# A strand, a loop and a helix against an SprT-like domain

A tryptophan, the only one in the binding site, sits in a short helical stretch of our target, an SprT-like domain-containing protein from Lactobacillales. Nearby lie a beta strand, a threonine-bearing loop and several arginines.

The target sequence: MNDQQLTKMTRQISLDFFQRPFKHQIYFNRRLQTTGGRYLLKSHNIEINPKVWQQGGQQLLVGVIKHELCHYHLHLQQQDASHRSIAFKQLLRSVGGVRYIPWLMIINYHYLYLCQNCGHQYQRQRRINTNRLVCGICRGKLKLVKHN

The starting design, a 93-residue minibinder: MEEYYFEQVVKNKDGEEIATSMFIVLKANEELSLEDYREIIRLMKKDIDYLMEEGRPTIIVEINDDEELEMDKDEFNDYLDSILERIEAEKER

Structure prediction before any mutation:
């Protein structure tokens, strides 16, 4: 998904769920690490962490867009757009936006190991030494079955 | 089990809010390895370093939807280190 597709989706969501047009810019920002998105109060632009789409898919992406549009629309209406405000909490709930992103979206598991005896799966960020480490359940041998 | 919710608000030198970052949840649970917690905390610190390029971040920490704490960067880094130390102690049992 590119920034142009993200913009089209955001404009449609803004009309469908907020009954107001989105008139500013939305784009992916690769420098965001644990933050799912942010609203820039002076420019009124929205930034999205690319991992939201890449790892969370469309459902999470729509939820984060709705979250940032709550900030956007409340701020433009000169209402309290902070996460603490009752107006924000009520609007977020009514449109079905997400409050928090799952921490699993942040961690990249690059390796999948499978126990050759019991079939239990182990996800890891780094390679493990399968000559030393065994399945924690049955002590079977582990085999790398997928990596990216 | 404690749930830590982090919001980052960037303020200019006059104390005006200029950006609002979305929350991330850090939960202590059995499914995450110590390696996973170290990476999450490392990435949180990297996000704060990035926000410092734009202004002075104020980090809001919510604990179990009950208590809110406001921190500057240095206080937040120390707080994250204390959370990691607690998790390390729990995993050593």
């Amino acid at each position: 998904m590119n920034d142009q597709q993200l913009t089209k989706m955001t404009r449609q969501i803004s009309l469908d769920f907020f009954q107001r047009p989105f008139k500013h810019q939305i784009y992916f920002n690769r420098r965001l690490q644990t933050t799912g998105g942010r609203y820039l109060l002076k420019s009124h632009n929205i930034e999205i962490n690319p991992k939201v789409w890449q790892q969370g898919g469309q459902q999470l992406l729509v939820g984060v867009i709705k979250h940032e549009l709550c900030h956007y629309h409340l701020h433009l209406q000169q209402q309290d757009a902070s996460h603490r405000s009752i107006a924000f909490k009520q609007l977020l709930r009514s449109v079905g936006g997400v409050r928090y992103i799952p921490w699993l979206m942040i961690i990249n598991y690059h390796y999948l190991y499978l126990c050759q005896n019991c079939g239990h799966q182990y996800q890891r960020q780094r390679r493990i030494n399968t000559n030393r480490l065994v399945c924690g359940i049955c002590r079977g041998k582990l085999k790398l079955v997928k990596h990216n | 089990m404690e749930e830590y919710y982090f919001e980052q608000v960037v303020k200019n030198k006059d104390g005006e809010e200029i950006a609002t970052s979305m929350f991330i949840v850090l939960k202590a649970n059995e499914e995450l390895s110590l390696e996973d917690y170290r990476e999450i905390i490392r990435l949180m610190k990297k996000d704060i370093d990035y926000l410092m390029e734009e202004g002075r971040p104020t980090i809001i920490v919510e604990i179990n939807d009950d208590e809110e704490l406001e921190m500057d960067k240095d206080e937040f880094n120390d707080y994250l280190d204390s959370i990691l130390e607690r998790i390390e102690a729990e995993k050593e049992r």

Every structure and binding verdict here is computed, and none is measured. A script chooses the mutations, and each candidate is compared with the working design, the best one so far.

## The helix flank and the strand pairing

Problem: What do L43I and E62D do to the starting design?

Solution: Predicted binding is weaker. In the binder's helix, Leu43 rests against target Gln33, whereas isoleucine turns to Thr34 and Ile106. The shorter Asp62 loses the salt bridge to target Arg99, and binder Lys46 leaves Gln33. Either mutation could be responsible, and neither is kept.

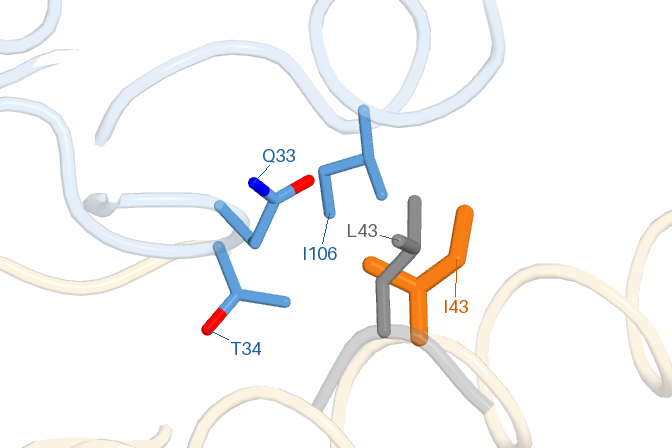
L43I beside target Gln33, Thr34 and Ile106, with the old side chain gray, the new one orange and target residues blue. Dashes in these pictures mark polar contacts in a single prediction; the description keeps to bonds found in a majority of the models.

Problem: How does the design fare with Y5I and L32D?

Solution: The model sees little difference. Binder Tyr5, on the first strand, leans on target Tyr100, and the binder's loop residue Leu32 on Trp103. Their replacements give up both contacts, which suggests that neither is essential. The working design stays.

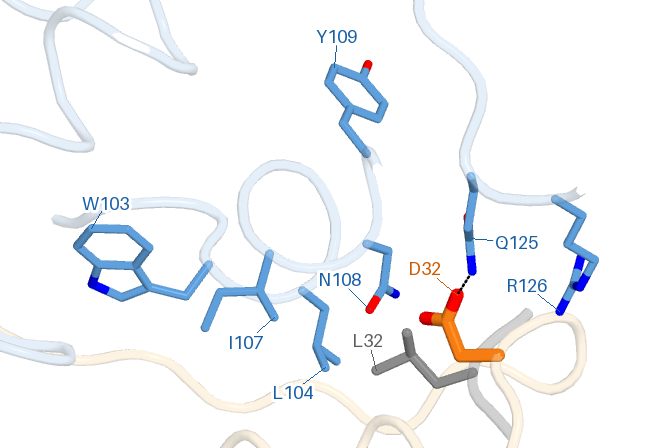
L32D near target Trp103, Leu104 and Asn108.

Problem: What follows from I18M with E68D?

Solution: Predicted binding holds steady, so neither is adopted. On the binder's second strand, Met18 loses isoleucine's contact with target Lys42 but keeps the backbone hydrogen bond to Leu41, a bond that needs no particular side chain. Binder Asp68 turns a simple contact with target Arg84 into a salt bridge, without evident benefit.

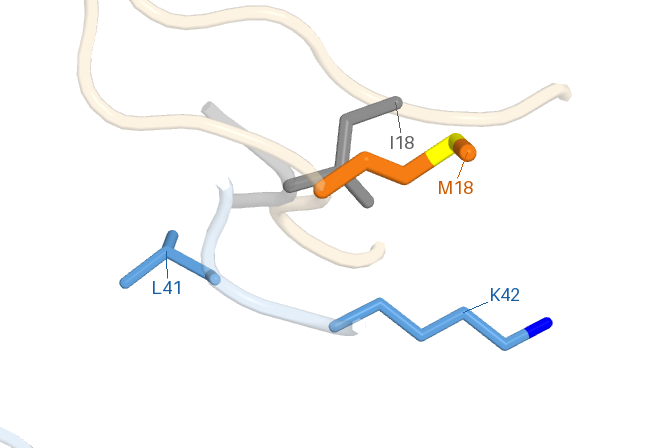
I18M beside target Leu41 and Lys42.

Problem: And T20A with E68Q?

Solution: This candidate is about as likely to bind, by the model. Binder Ala20 preserves the backbone pairing with target Tyr39 and nestles against His71, while neutral Gln68 only grazes target Arg84. Threonine's hydroxyl therefore seems dispensable. The starting design remains in place.

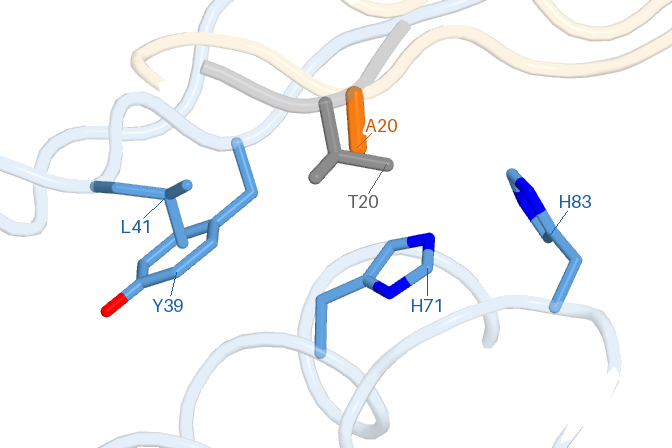
T20A among target Tyr39, Leu41, His71 and His83.

## The helix ends and the charged rim

Problem: What happens with V25L, E35Y and L43P together?

Solution: The result is a poorer predicted binder, and it is dropped. Binder Leu25 loses valine's fit against target Tyr100. Tyr35, early in the binder's helix, trades a salt bridge with target Arg126 for contact with Arg124. Binder Pro43 moves from target Gln33 to Thr34 and, lacking a backbone NH, may disturb the helix. The three effects cannot be separated.

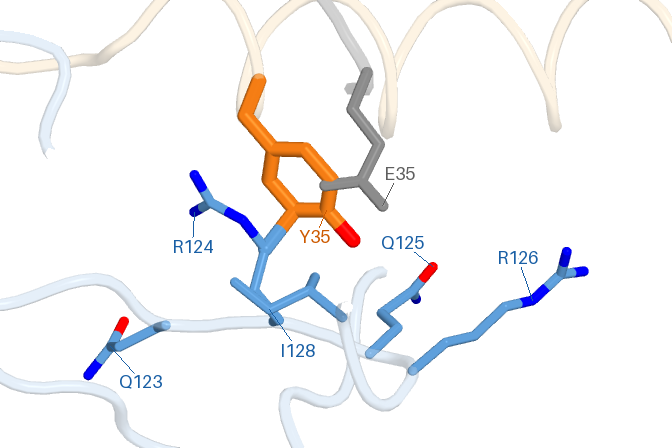
E35Y near target Arg124, Gln125 and Arg126.

Problem: What comes of E53K and E54D, at the helix's far end?

Solution: Predicted binding is essentially unchanged. The binder's glutamates form salt bridges with target Arg31 and Arg38, and both the charge reversal and the shortening break their bridge. Water competes for exposed ion pairs, which may explain the tolerance, and binder Leu51 gains contact with Arg38. The glutamates stay.

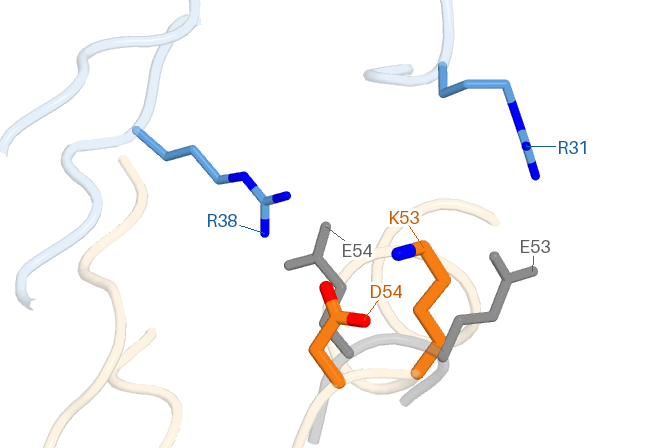
E54D and E53K opposite target Arg31 and Arg38.

Problem: How do two tyrosines, E7Y and E62Y, compare?

Solution: The model rates them level with the working design, which stands. Binder Tyr7 still touches target His83 but without glutamate's hydrogen bond, and Tyr62 finds no lasting partner. Since the salt bridge to target Arg99 disappears here too, its loss is an unconvincing explanation for the first candidate's decline.

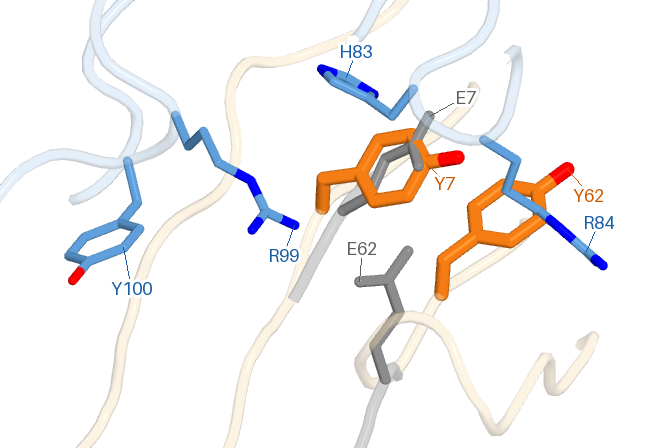
E7Y and E62Y near target His83, Arg84, Arg99 and Tyr100.

Problem: What is the effect of L32V with D36S?

Solution: Predicted binding is stronger, and both mutations enter the working design. The smaller side chains actually touch less: binder Val32 leaves target Trp103, and Ser36 gives up aspartate's hydrogen bonds to target Tyr109 and Gln125. Elsewhere, binder Phe23 gains a backbone hydrogen bond with target Ile101, while binder Leu26 and Tyr37 reach Leu104. Trimming this corner may let its neighbors settle closer.

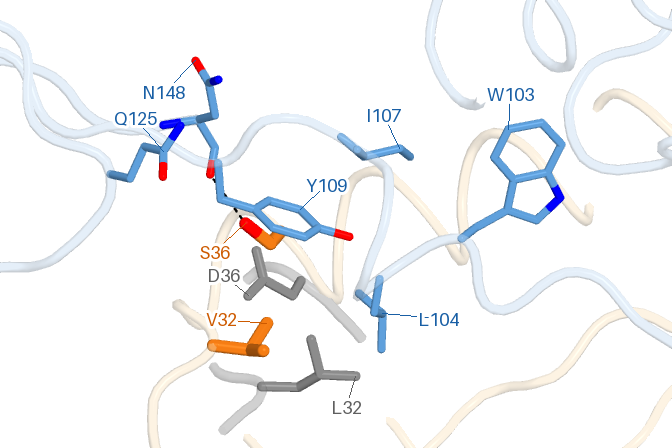
D36S and L32V near target Trp103, Leu104, Ile107, Tyr109 and Gln125.

## The second strand and the adjoining loop

Problem: Where do Q8L and I18A take the design?

Solution: It becomes less likely to bind, by the model, and both are discarded. Binder Leu8 cannot make glutamine's hydrogen bond to target Thr35, and Ala18 loses the backbone bond to Leu41. The pose shifts, also unpairing binder Thr20 from target Tyr39 and binder Met22 from Gly37. Methionine was tolerated at 18, so a larger side chain may steady the strand, though Q8L could equally be the cause.

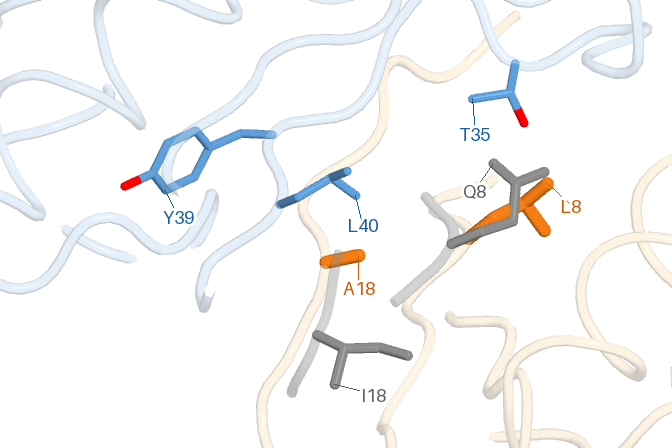
I18A and Q8L near target Thr35, Tyr39 and Leu40, with the old binder laid onto the new pose.

Problem: What about F23M and L51F?

Solution: This pair makes a better predicted binder and is carried forward. In the binder's helix, Leu51 only skims target Arg38, but phenylalanine lies against Leu32, Thr35 and Arg38. Binder Met23 keeps the backbone bond to target Ile101 while shedding the old ring's contacts with His83, Arg99 and Tyr100. The broad new face at 51 is the likelier contributor, although it is not tested alone.

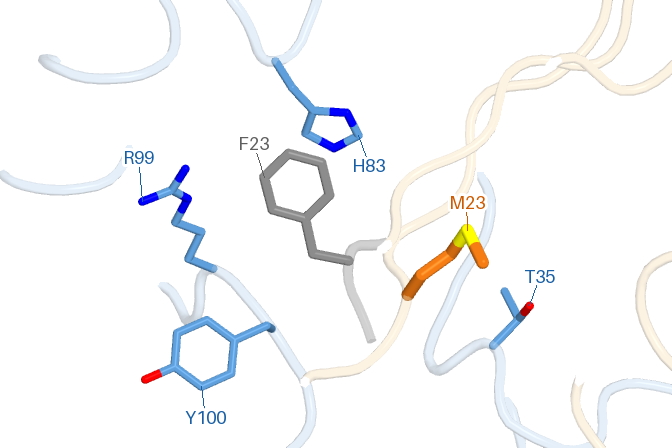
F23M near target Thr35, His83, Arg99 and Tyr100.

Problem: How does the interface respond to M22R and Y37W?

Solution: Predicted binding weakens, so the working design is unchanged. Binder Met22 fills a largely nonpolar pocket of target Val64, His67, Val98, Tyr100 and Ile101, while its backbone bonds to Gly37. Arginine loses that seat and that bond, plausibly because burying a charge is costly. Binder Trp37 also loses tyrosine's contact with target Leu104 and may share the blame.

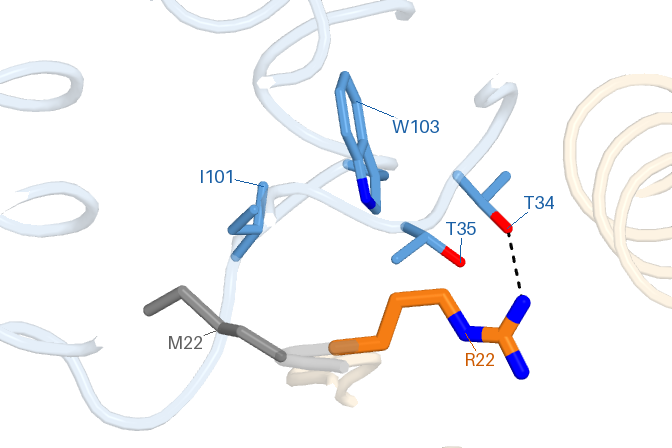
M22R near target Thr34, Thr35, Ile101 and Trp103, with the old binder laid onto the new pose.

Problem: What do E17D and E68K bring?

Solution: By the model, the chance of binding hardly moves. Binder Asp17 settles against target Leu41. Lys68 replaces the salt bridge that the binder's glutamate now makes with target Arg84, putting two positive charges close together. The spot seems forgiving, perhaps because long side chains can turn their charges toward water. Neither mutation is retained.

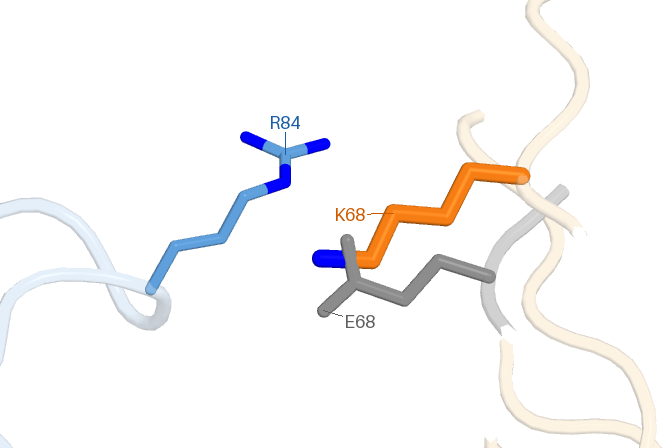
E68K beside target Arg84.

Problem: What if E68K comes with A19K and Y50H instead?

Solution: This combination is a poorer predicted binder and is set aside. Binder Lys19 takes up a backbone bond with target Tyr39, while binder Ile18 and Thr20 lose theirs to Leu41 and Tyr39, as though the strand has slipped. Binder His50 still meets target Arg31 but loses tyrosine's hydrogen bond to Asn29. E68K was tolerated before, so suspicion falls on the other two.

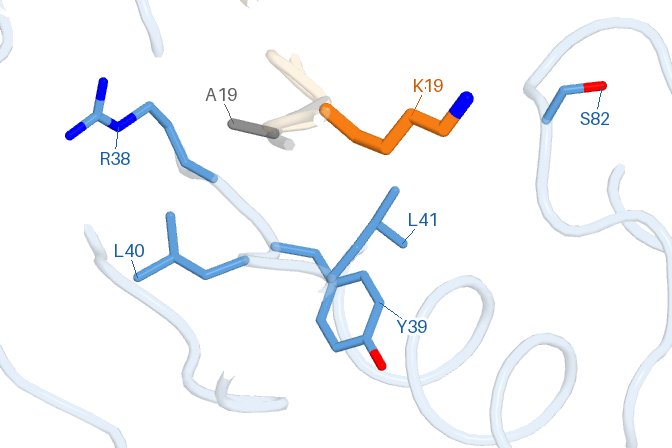
A19K alongside target Arg38, Tyr39, Leu40 and Leu41.

## The helix face and the threonine loop

Problem: What results from V32F, D47M and E70Q?

Solution: Predicted binding is far weaker, and all three are rejected. From the binder's helix, Asp47 hydrogen-bonds to the target backbone at Gln33, Thr34 and Thr35, and to the threonine side chains. Methionine touches this loop but cannot replace that network, probably the main loss. Binder Phe32 also adds bulk against target Trp103 and Leu104, and Gln70 gives up a salt bridge to target Arg84.

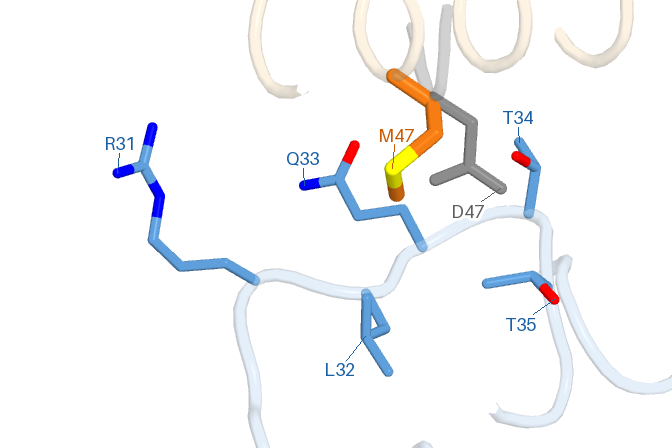
D47M against the target loop from Arg31 to Thr35.

Problem: How do L43Q, F51Y and E68K fare?

Solution: The candidate is a comparable predicted binder, and the working design stands. Binder Gln43 keeps leucine's contact with target Gln33. Tyr51 preserves the binder's aromatic face against target Leu32 and Arg38, adding a hydrogen bond to Thr35. Binder Lys68 again loses the salt bridge to target Arg84. Keeping the contacts at 43 and 51 seems to suffice.

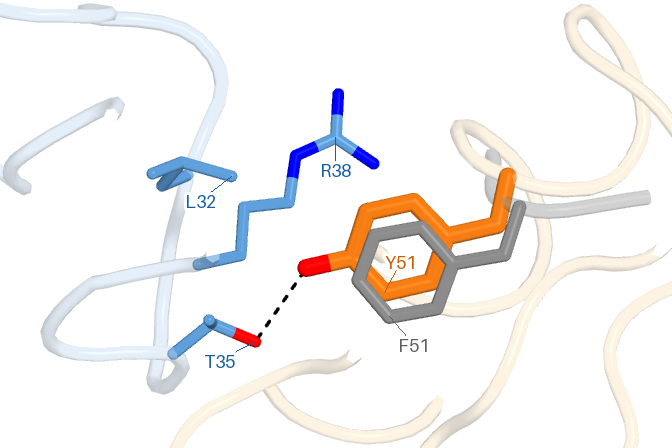
F51Y among target Leu32, Thr35 and Arg38.

Problem: What changes with Y5N, K27N and I40F?

Solution: The model finds this candidate more likely to bind, and it becomes the working design. Binder Phe40 keeps isoleucine's contacts with target Thr34, Trp103 and Ile107, exchanging Leu104 for Ile106. On the binder's third strand, Asn27 hydrogen-bonds to target Trp103, which binder Leu26 now touches too. Binder Asn5 leaves target Tyr100, and Met23 loses its backbone bond to target Ile101. A closer fit around the tryptophan may outweigh those losses, though no single mutation can claim the gain.

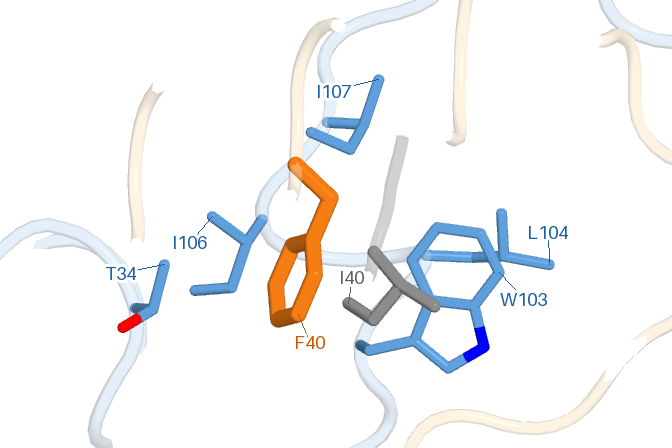
I40F among target Thr34, Trp103, Leu104, Ile106 and Ile107.

Problem: What is the outcome of T20L with I24P?

Solution: The design is much less likely to bind, by the model, and neither is kept. Binder Leu20 retains the backbone bond to target Tyr39, and Pro24 still touches target Thr34. Between them, binder Ser21 and Met22 lose their hold on target Thr35. These modest changes do not fully explain the drop. Proline may distort the third strand, or leucine may crowd a spot that accepts threonine and alanine.

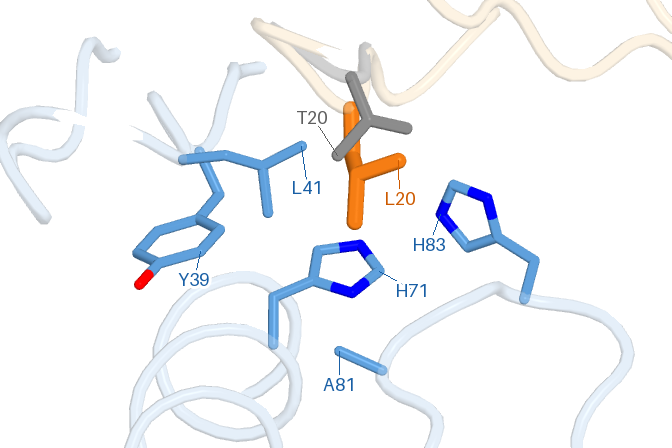
T20L among target Tyr39, Leu41, His71, Ala81 and His83.

Problem: What do L43F and Y50L do?

Solution: They give a far poorer predicted binder and are not adopted. Binder Phe43 keeps contact with target Ile107 but leaves Gln33, as does binder Lys46. Leu50 of the binder still meets target Arg31 but cannot hydrogen-bond to Asn29. Both losses echo earlier candidates with weaker predicted binding, so either may matter.

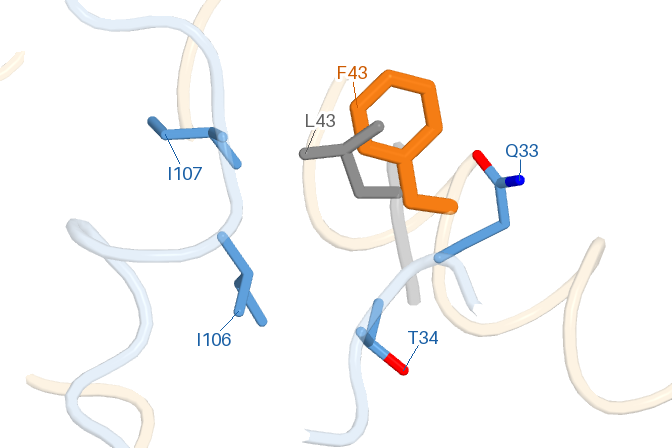
L43F near target Gln33, Thr34, Ile106 and Ile107.

## The whole interface

The best design carries L32V, D36S, F23M, L51F, Y5N, K27N and I40F. Its predicted binding is far stronger than the starting design's, and its modelled interface is confident.

The final sequence: MEEYNFEQVVKNKDGEEIATSMMIVLNANEEVSLESYREFIRLMKKDIDYFMEEGRPTIIVEINDDEELEMDKDEFNDYLDSILERIEAEKER

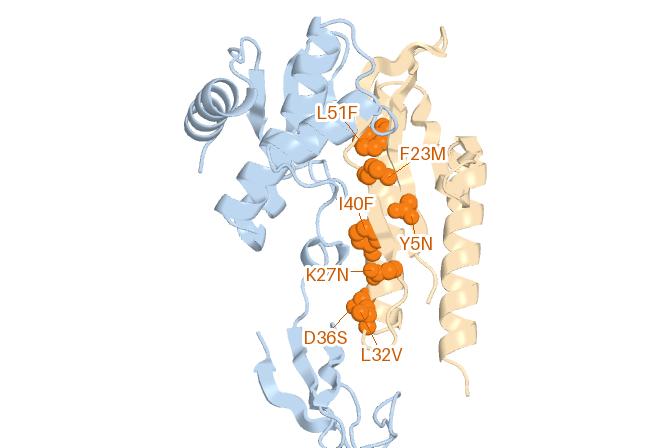
The final complex, with the target pale blue, the binder pale orange and side chains that differ from the start as orange spheres.

The predictions favor a binder strand paired with the target's backbone: Ile18 with target Leu41, Thr20 with target Tyr39, and the following loop's Met22 with target Gly37. They prefer a sizeable nonpolar side chain at 18, a small one at 20, and methionine at 22 to fill the pocket by target Val64 and Tyr100.

Along the binder's helix, they favor Asp47 for the target's threonine loop, Tyr50 for target Asn29, an aromatic ring at 51, and leucine or glutamine at 43 against target Gln33. Around target Trp103, the preferred combination is binder Phe40 and Asn27, with small residues at 32 and 36. The binder's salt bridges at 53, 54, 62 and 68 look negotiable.

Since mutations came in groups, the warnings are inferences too. The predictions argue against a charge at binder position 22, a nonpolar residue at 47, proline at 24 or 43, and changes that unpair the strand or pull the helix from target Gln33 and Asn29.